The starting design was a nanobody that sat on a largely helical surface of a DUF1476 domain-containing protein from Kiloniella. All structures and effects on binding described here were computed rather than measured.

Target sequence: MTTAFNELEKAHENKFQHDLELQFRAKARRNHMVGLWAAELLGLKNGEAHRYAEELVGLHIKDTGWQQIHQRILSDFSHRGVQKSAHQIERTIHELMAEADYQIRNA

Starting nanobody: EVQLVESGGGLVQPGGSLRLSCAASGGDTDLIRMGWFRQAPGKEREFVAAILTVLGRTAYADSVKGRFTISADNSKNTAYLQMNSLKPEDTAVYYCAKMYGNSVTDWGQGTLVTVSS

Residues are numbered sequentially along each chain, not by an antibody scheme. In the binder's first loop, CDR1, Asp30 hydrogen-bonded to target Trp37 and formed a salt bridge with target Lys84, while Ile32 lay against target Glu95, Leu96 and Glu99, and Arg33 paired with that last glutamate. In CDR2, Val54 covered target Met33 and Trp37. In CDR3, Tyr100 rested on target Ala98 and Tyr102.

Each candidate was built on and compared with the template, meaning the best design so far.

## Candidate 1: Gly101Ile

Following Gly101Ile, the complex was predicted to be more stable. This CDR3 glycine had only grazed target Tyr102, whereas isoleucine lay against target Ala98, Glu99 and Tyr102. Nearby, binder Asn102 gained a hydrogen bond to that tyrosine, and binder Tyr100 traded it for target Glu95. A nonpolar side chain probably filled unused space along the helix. This candidate became the template.

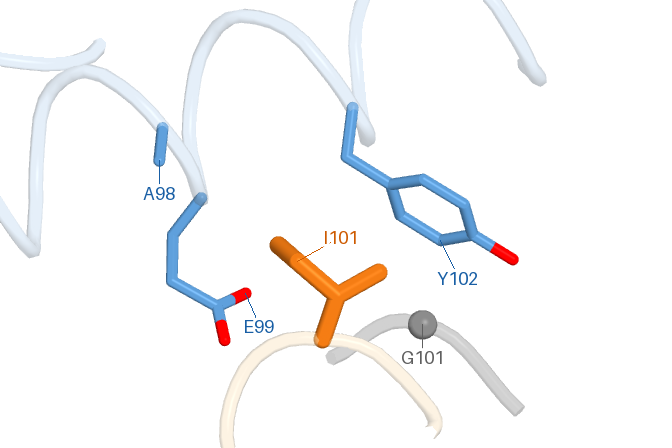
Gly101Ile beside target Ala98, Glu99 and Tyr102, with the old side chain gray, the new one orange and target residues blue. Each close-up shows one of several predicted models, with close polar atoms joined by dashes; the description keeps to bonds found in a majority of the models.

## Candidate 2: Ile32Thr and Arg33Tyr

Ile32Thr with Arg33Tyr made for a far worse predicted binder, and no reliable pose emerged. Threonine offered less nonpolar surface to target Glu95 and Leu96, and tyrosine could not keep the salt bridge to target Glu99. Either loss may have been responsible.

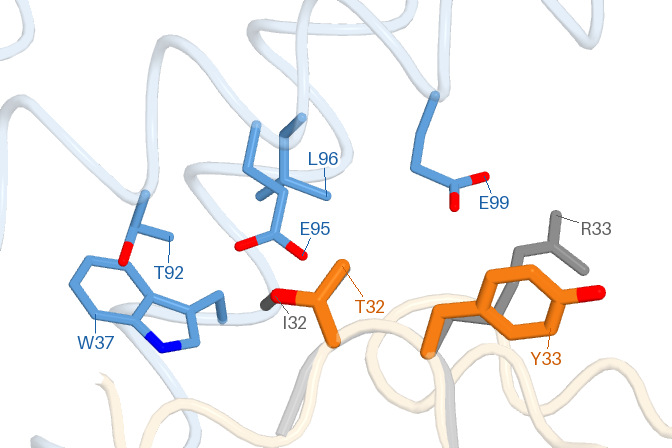
Ile32Thr and Arg33Tyr laid onto the template's pose, with target Trp37, Thr92, Glu95, Leu96 and Glu99.

## Candidate 3: Thr29Gly

Modelled engagement of the target waned with Thr29Gly. This CDR1 threonine had brushed target Lys84, while glycine brushed target Gln88, Arg91 and Thr92. Among other rearrangements, binder Asp28 lost a salt bridge to target Arg91. The flexibility of glycine may have loosened the loop.

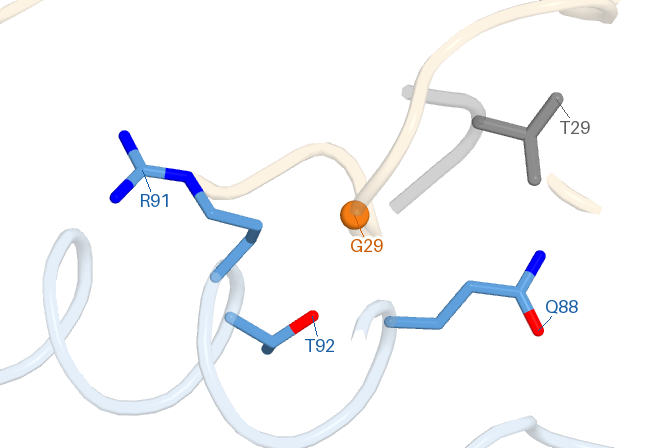
Thr29Gly near target Gln88, Arg91 and Thr92, with the template laid onto the new pose.

## Candidate 4: Leu52Phe and Ile101Tyr

After Leu52Phe and Ile101Tyr, the computed complex was far less stable, and its geometry was uncertain. Both original side chains had leaned on the helix around target Glu99. Aromatic rings may have been too bulky there, though neither was tested alone.

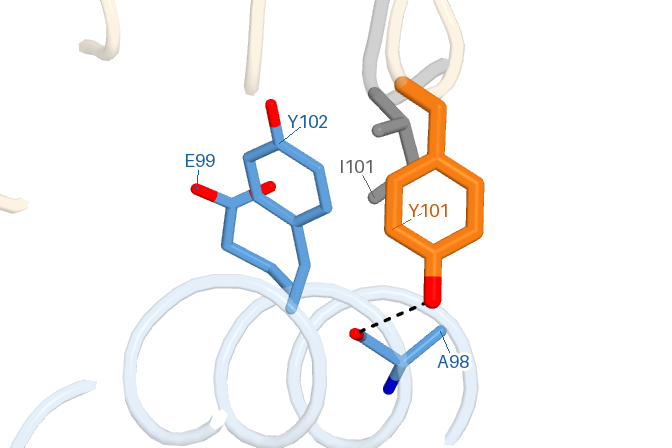
Ile101Tyr with target Ala98, Glu99 and Tyr102.

## Candidate 5: Val54Met and Asn102Arg

Val54Met with Asn102Arg was predicted to give a much poorer binder, which could not be placed with confidence. Valine had covered target Met33 and Trp37, and asparagine had hydrogen-bonded to target Tyr102. Both replacements were longer, and either could have crowded the interface.

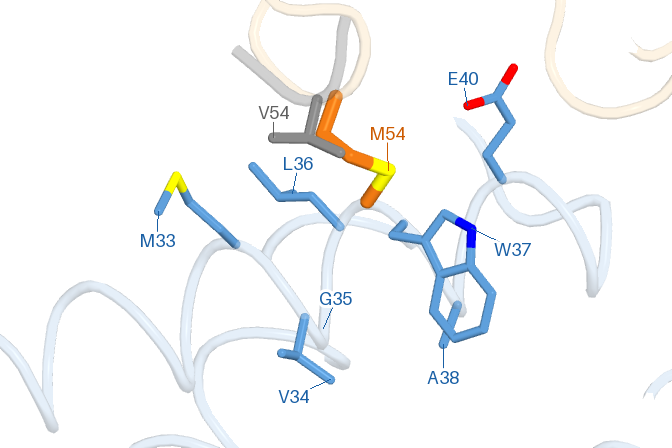
Val54Met laid onto the template's pose, beside the target stretch from Met33 to Glu40.

## Candidate 6: Ile32Leu

Predicted engagement fell sharply for the Ile32Leu variant. Isoleucine had nestled against target Glu95 and Leu96, but leucine yielded no dependable pose. Since the two are isomers, the site seemed sensitive to where the side chain branched.

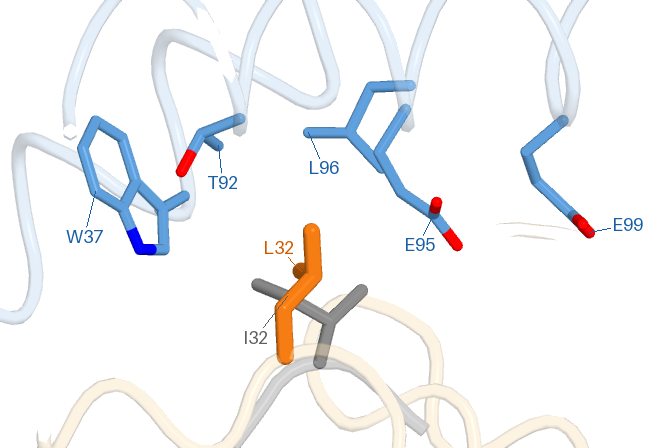
Ile32Leu with target Trp37, Thr92, Glu95, Leu96 and Glu99.

## Candidate 7: Val54Trp

Val54Trp left the modelled complex far less stable. Where valine had touched target Met33 and Trp37, tryptophan reached target Leu36, Trp37 and Leu96 and hydrogen-bonded to target Glu40. However, the pose shifted, and binder Asp30 lost its hydrogen bond to target Trp37. The large ring apparently won local contacts at the expense of the wider fit.

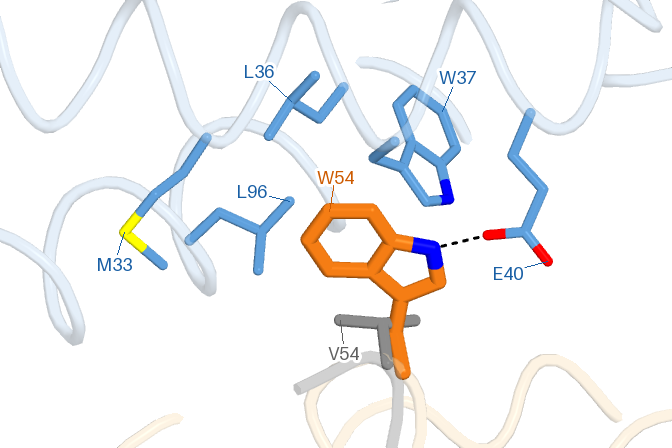
Val54Trp among target Met33, Leu36, Trp37, Glu40 and Leu96, with the template laid onto the new pose.

## Candidate 8: Arg57Ser and Ser103Arg

Together, Arg57Ser and Ser103Arg made for a better predicted binder. Arg57 in CDR2 had only skimmed target Gln103, and serine made no lasting contact. Neither did the old or new residue at CDR3 position 103, and binder Asn102 lost its hydrogen bond to target Tyr102. The contacts did not explain the gain. Both mutations entered the template.

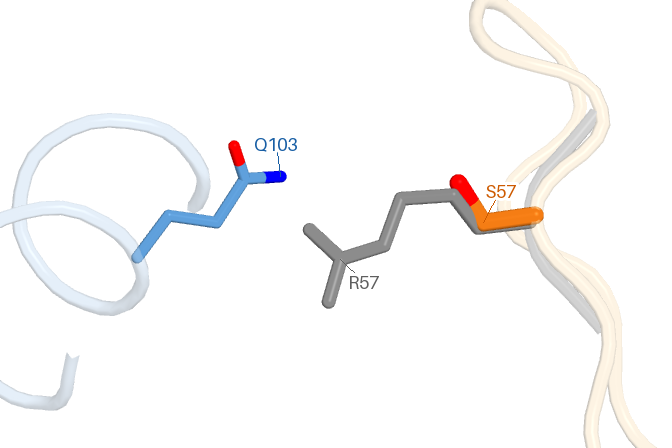
Arg57Ser near target Gln103.

## Candidate 9: Ile32Leu and Ile101Leu

With Ile32Leu and Ile101Leu, computed engagement dropped steeply. Binder Leu32 kept the earlier contacts and added target Thr92, whereas binder Leu101 lost target Ala98 and Glu99, retaining only Tyr102. That thinner packing may have contributed, but Ile32Leu had already fared badly alone.

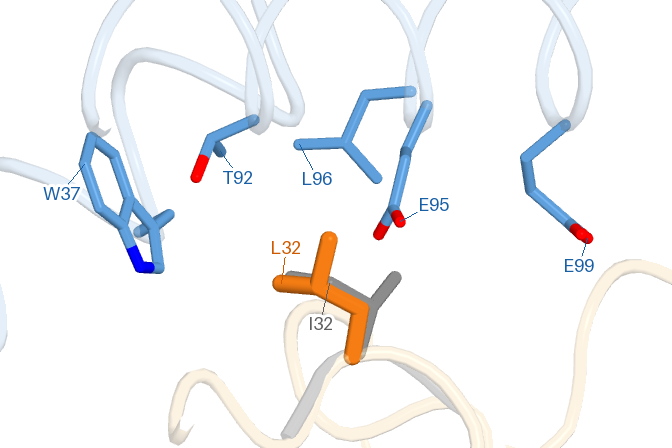
Ile32Leu beside target Trp37, Thr92, Glu95, Leu96 and Glu99.

## Candidate 10: Met99Arg and Tyr100Arg

Following Met99Arg and Tyr100Arg, the complex was expected to be much less stable, and no trustworthy pose was found. In CDR3, methionine had scarcely reached target Glu95, while tyrosine had rested on target Glu95 and Ala98. Nearby glutamates might seem to invite arginine, but charge apparently could not replace the original fit.

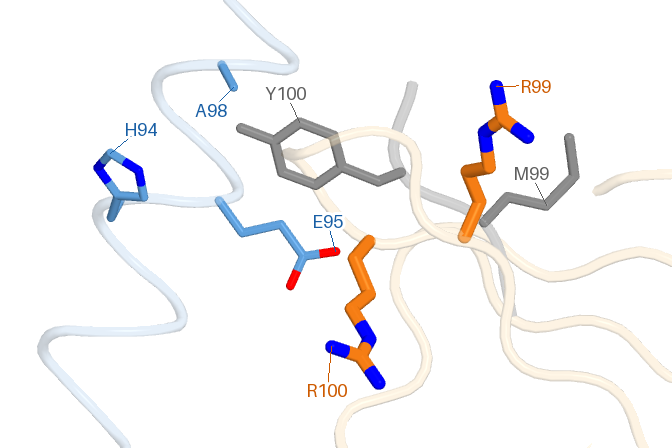
Met99Arg and Tyr100Arg laid onto the template's pose, with target His94, Glu95 and Ala98.

## Candidate 11: Ile32Arg

Ile32Arg produced a far worse binder in the prediction. The side chain left target Glu95 and Leu96 for target Arg91 and Thr92, bringing two positive charges together. The pose shifted, and the hydrogen bond from binder Asp30 to target Trp37 disappeared. Repulsion probably compounded the loss of isoleucine's shape.

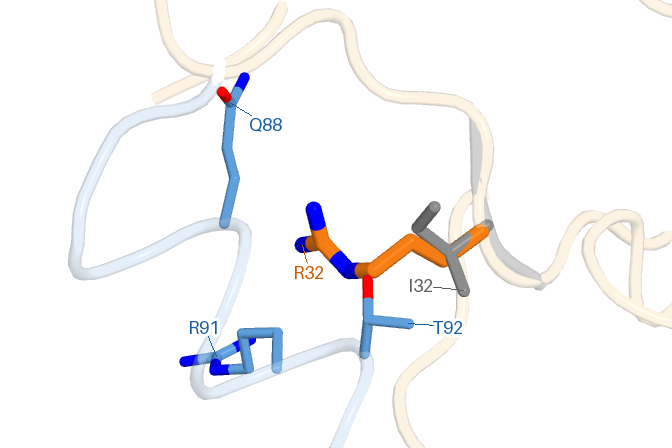
Ile32Arg near target Gln88, Arg91 and Thr92, with the template laid onto the new pose.

## Candidate 12: Asp28Trp

Engagement by the Asp28Trp variant was predicted to weaken greatly. This CDR1 aspartate had lain against the positive target Arg91, though also near the negative target Glu95. Tryptophan found no steady partner, suggesting that the contact with arginine had outweighed the nearby repulsion.

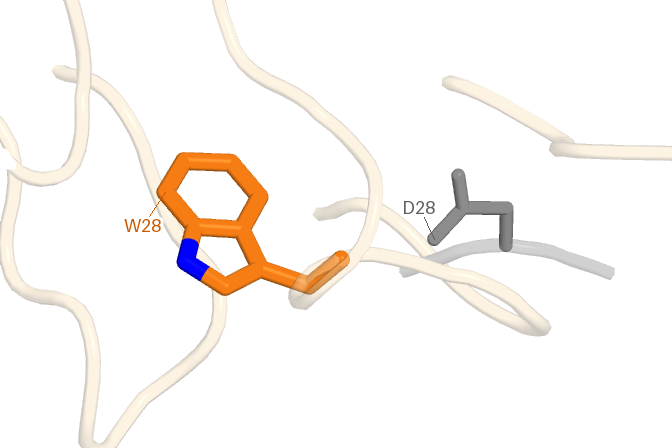
Asp28Trp with the template laid onto the new pose and no target residue close enough to draw.

## Candidate 13: Ile32Leu

Ile32Leu, now made alone on the template carrying Ser57 and Arg103, left the computed complex far less stable. Leucine touched target Trp37 and Thr92 as well as Glu95 and Leu96, so the contacts did not explain the decline. Touching more residues need not mean fitting better.

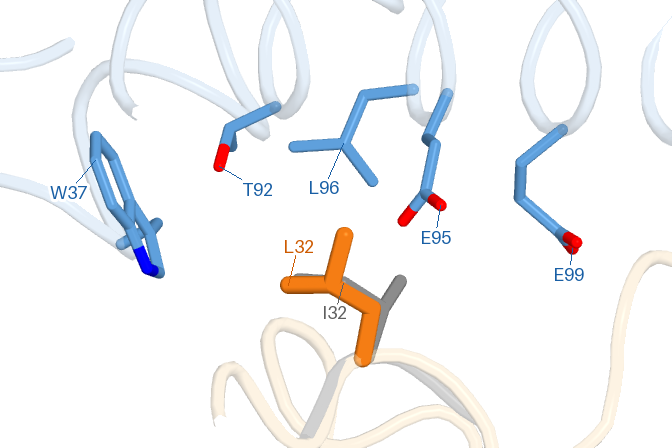
Ile32Leu among target Trp37, Thr92, Glu95, Leu96 and Glu99.

## Candidate 14: Gly27Leu and Arg33Asp

Gly27Leu with Arg33Asp made for a much worse predicted binder, without a credible pose. Glycine had only grazed target Arg91, while arginine had paired with target Glu99. Turning that attraction into repulsion was a plausible cause, although the leucine's effect could not be separated.

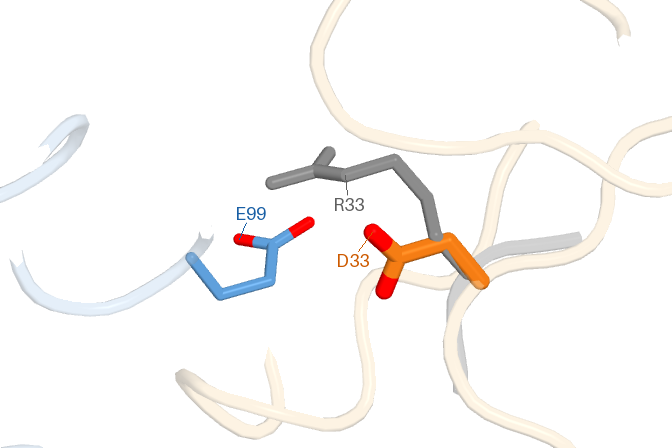
Arg33Asp laid onto the template's pose, beside target Glu99.

## Candidate 15: Gly27Thr

Modelled engagement declined with Gly27Thr. In place of glycine's faint contact with target Arg91, threonine made backbone hydrogen bonds with target Gln88 and Arg91, and binder Asp30 gained a hydrogen bond to target Thr92. These additions left the outcome unexplained, though the loop may have needed a conformation that glycine adopts more easily.

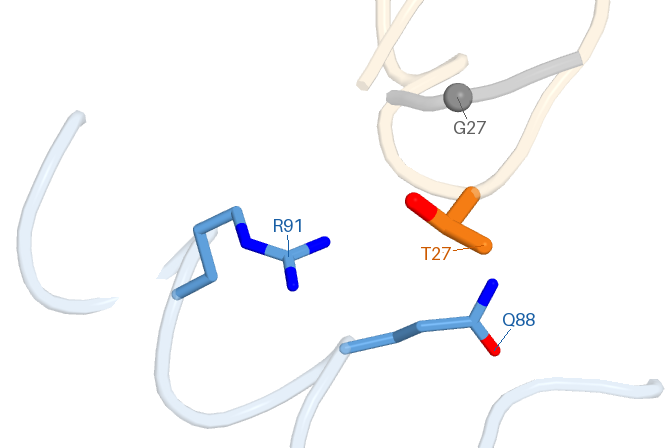
Gly27Thr with target Gln88 and Arg91.

## Candidate 16: Gly56Ser and Ile101Val

After Gly56Ser and Ile101Val, the predicted complex was more stable. CDR2 position 56 made no persistent target contact before or after. Valine, smaller than isoleucine but likewise branched next to the backbone, preserved the packing on target Ala98, Glu99 and Tyr102. The unchanged contacts did not reveal which mutation helped, and both joined the template.

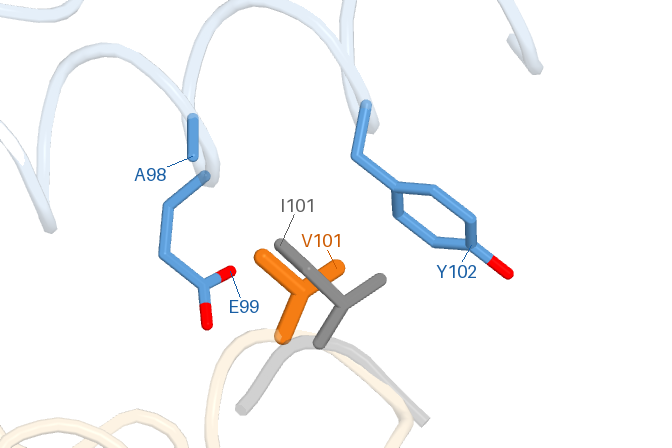
Ile101Val with target Ala98, Glu99 and Tyr102.

## Candidate 17: Arg33Lys and Tyr100Ala

Arg33Lys with Tyr100Ala was computed to give a worse binder. Lysine kept the salt bridge to target Glu99, but alanine lost tyrosine's contacts with target Glu95 and Ala98. Binder Lys98 gained a salt bridge to target Glu95, while binder Val101 lost contact with target Glu99. The missing ring was a plausible cause, but it was not isolated.

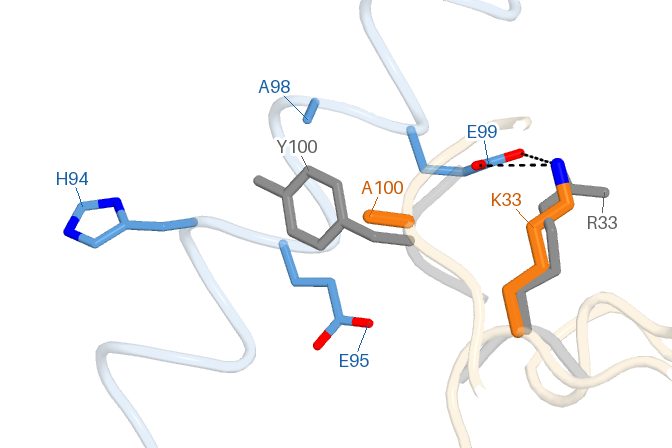
Arg33Lys and Tyr100Ala with target His94, Glu95, Ala98 and Glu99.

## The resulting design and the target's preferences

Candidate 16 was the best overall and was predicted to bind far better than the starting design. It carried Gly56Ser, Arg57Ser, Gly101Val (by way of isoleucine) and Ser103Arg.

Final nanobody: EVQLVESGGGLVQPGGSLRLSCAASGGDTDLIRMGWFRQAPGKEREFVAAILTVLSSTAYADSVKGRFTISADNSKNTAYLQMNSLKPEDTAVYYCAKMYVNRVTDWGQGTLVTVSS

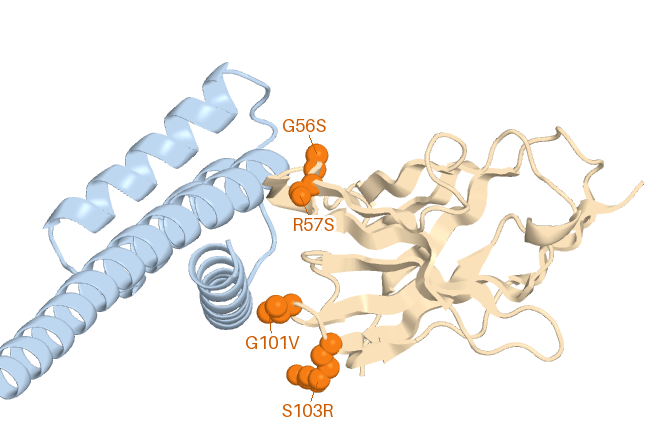
The whole final complex, with the target pale blue, the binder pale orange and side chains that differ from the start as orange spheres.

The predictions favored compact nonpolar side chains branched next to the backbone: binder Ile32 against target Trp37, Glu95 and Leu96, binder Val54 against target Met33 and Trp37, and valine or isoleucine at binder position 101 against target Ala98, Glu99 and Tyr102. Binder Leu52, Leu55 and Tyr100 completed that packing. Around it, the favored designs kept three charge pairs, joining binder Asp28, Asp30 and Arg33 to target Arg91, Lys84 and Glu99, respectively.

The predictions disfavored every tested replacement of binder Ile32, even leucine, along with tryptophan at binder positions 28 or 54 and the changes tried at Gly27 and Thr29 in CDR1. Paired mutations argued, less directly, against aromatic rings at binder positions 52 and 101, and against removing the positive charge at 33 or the tyrosine at 100.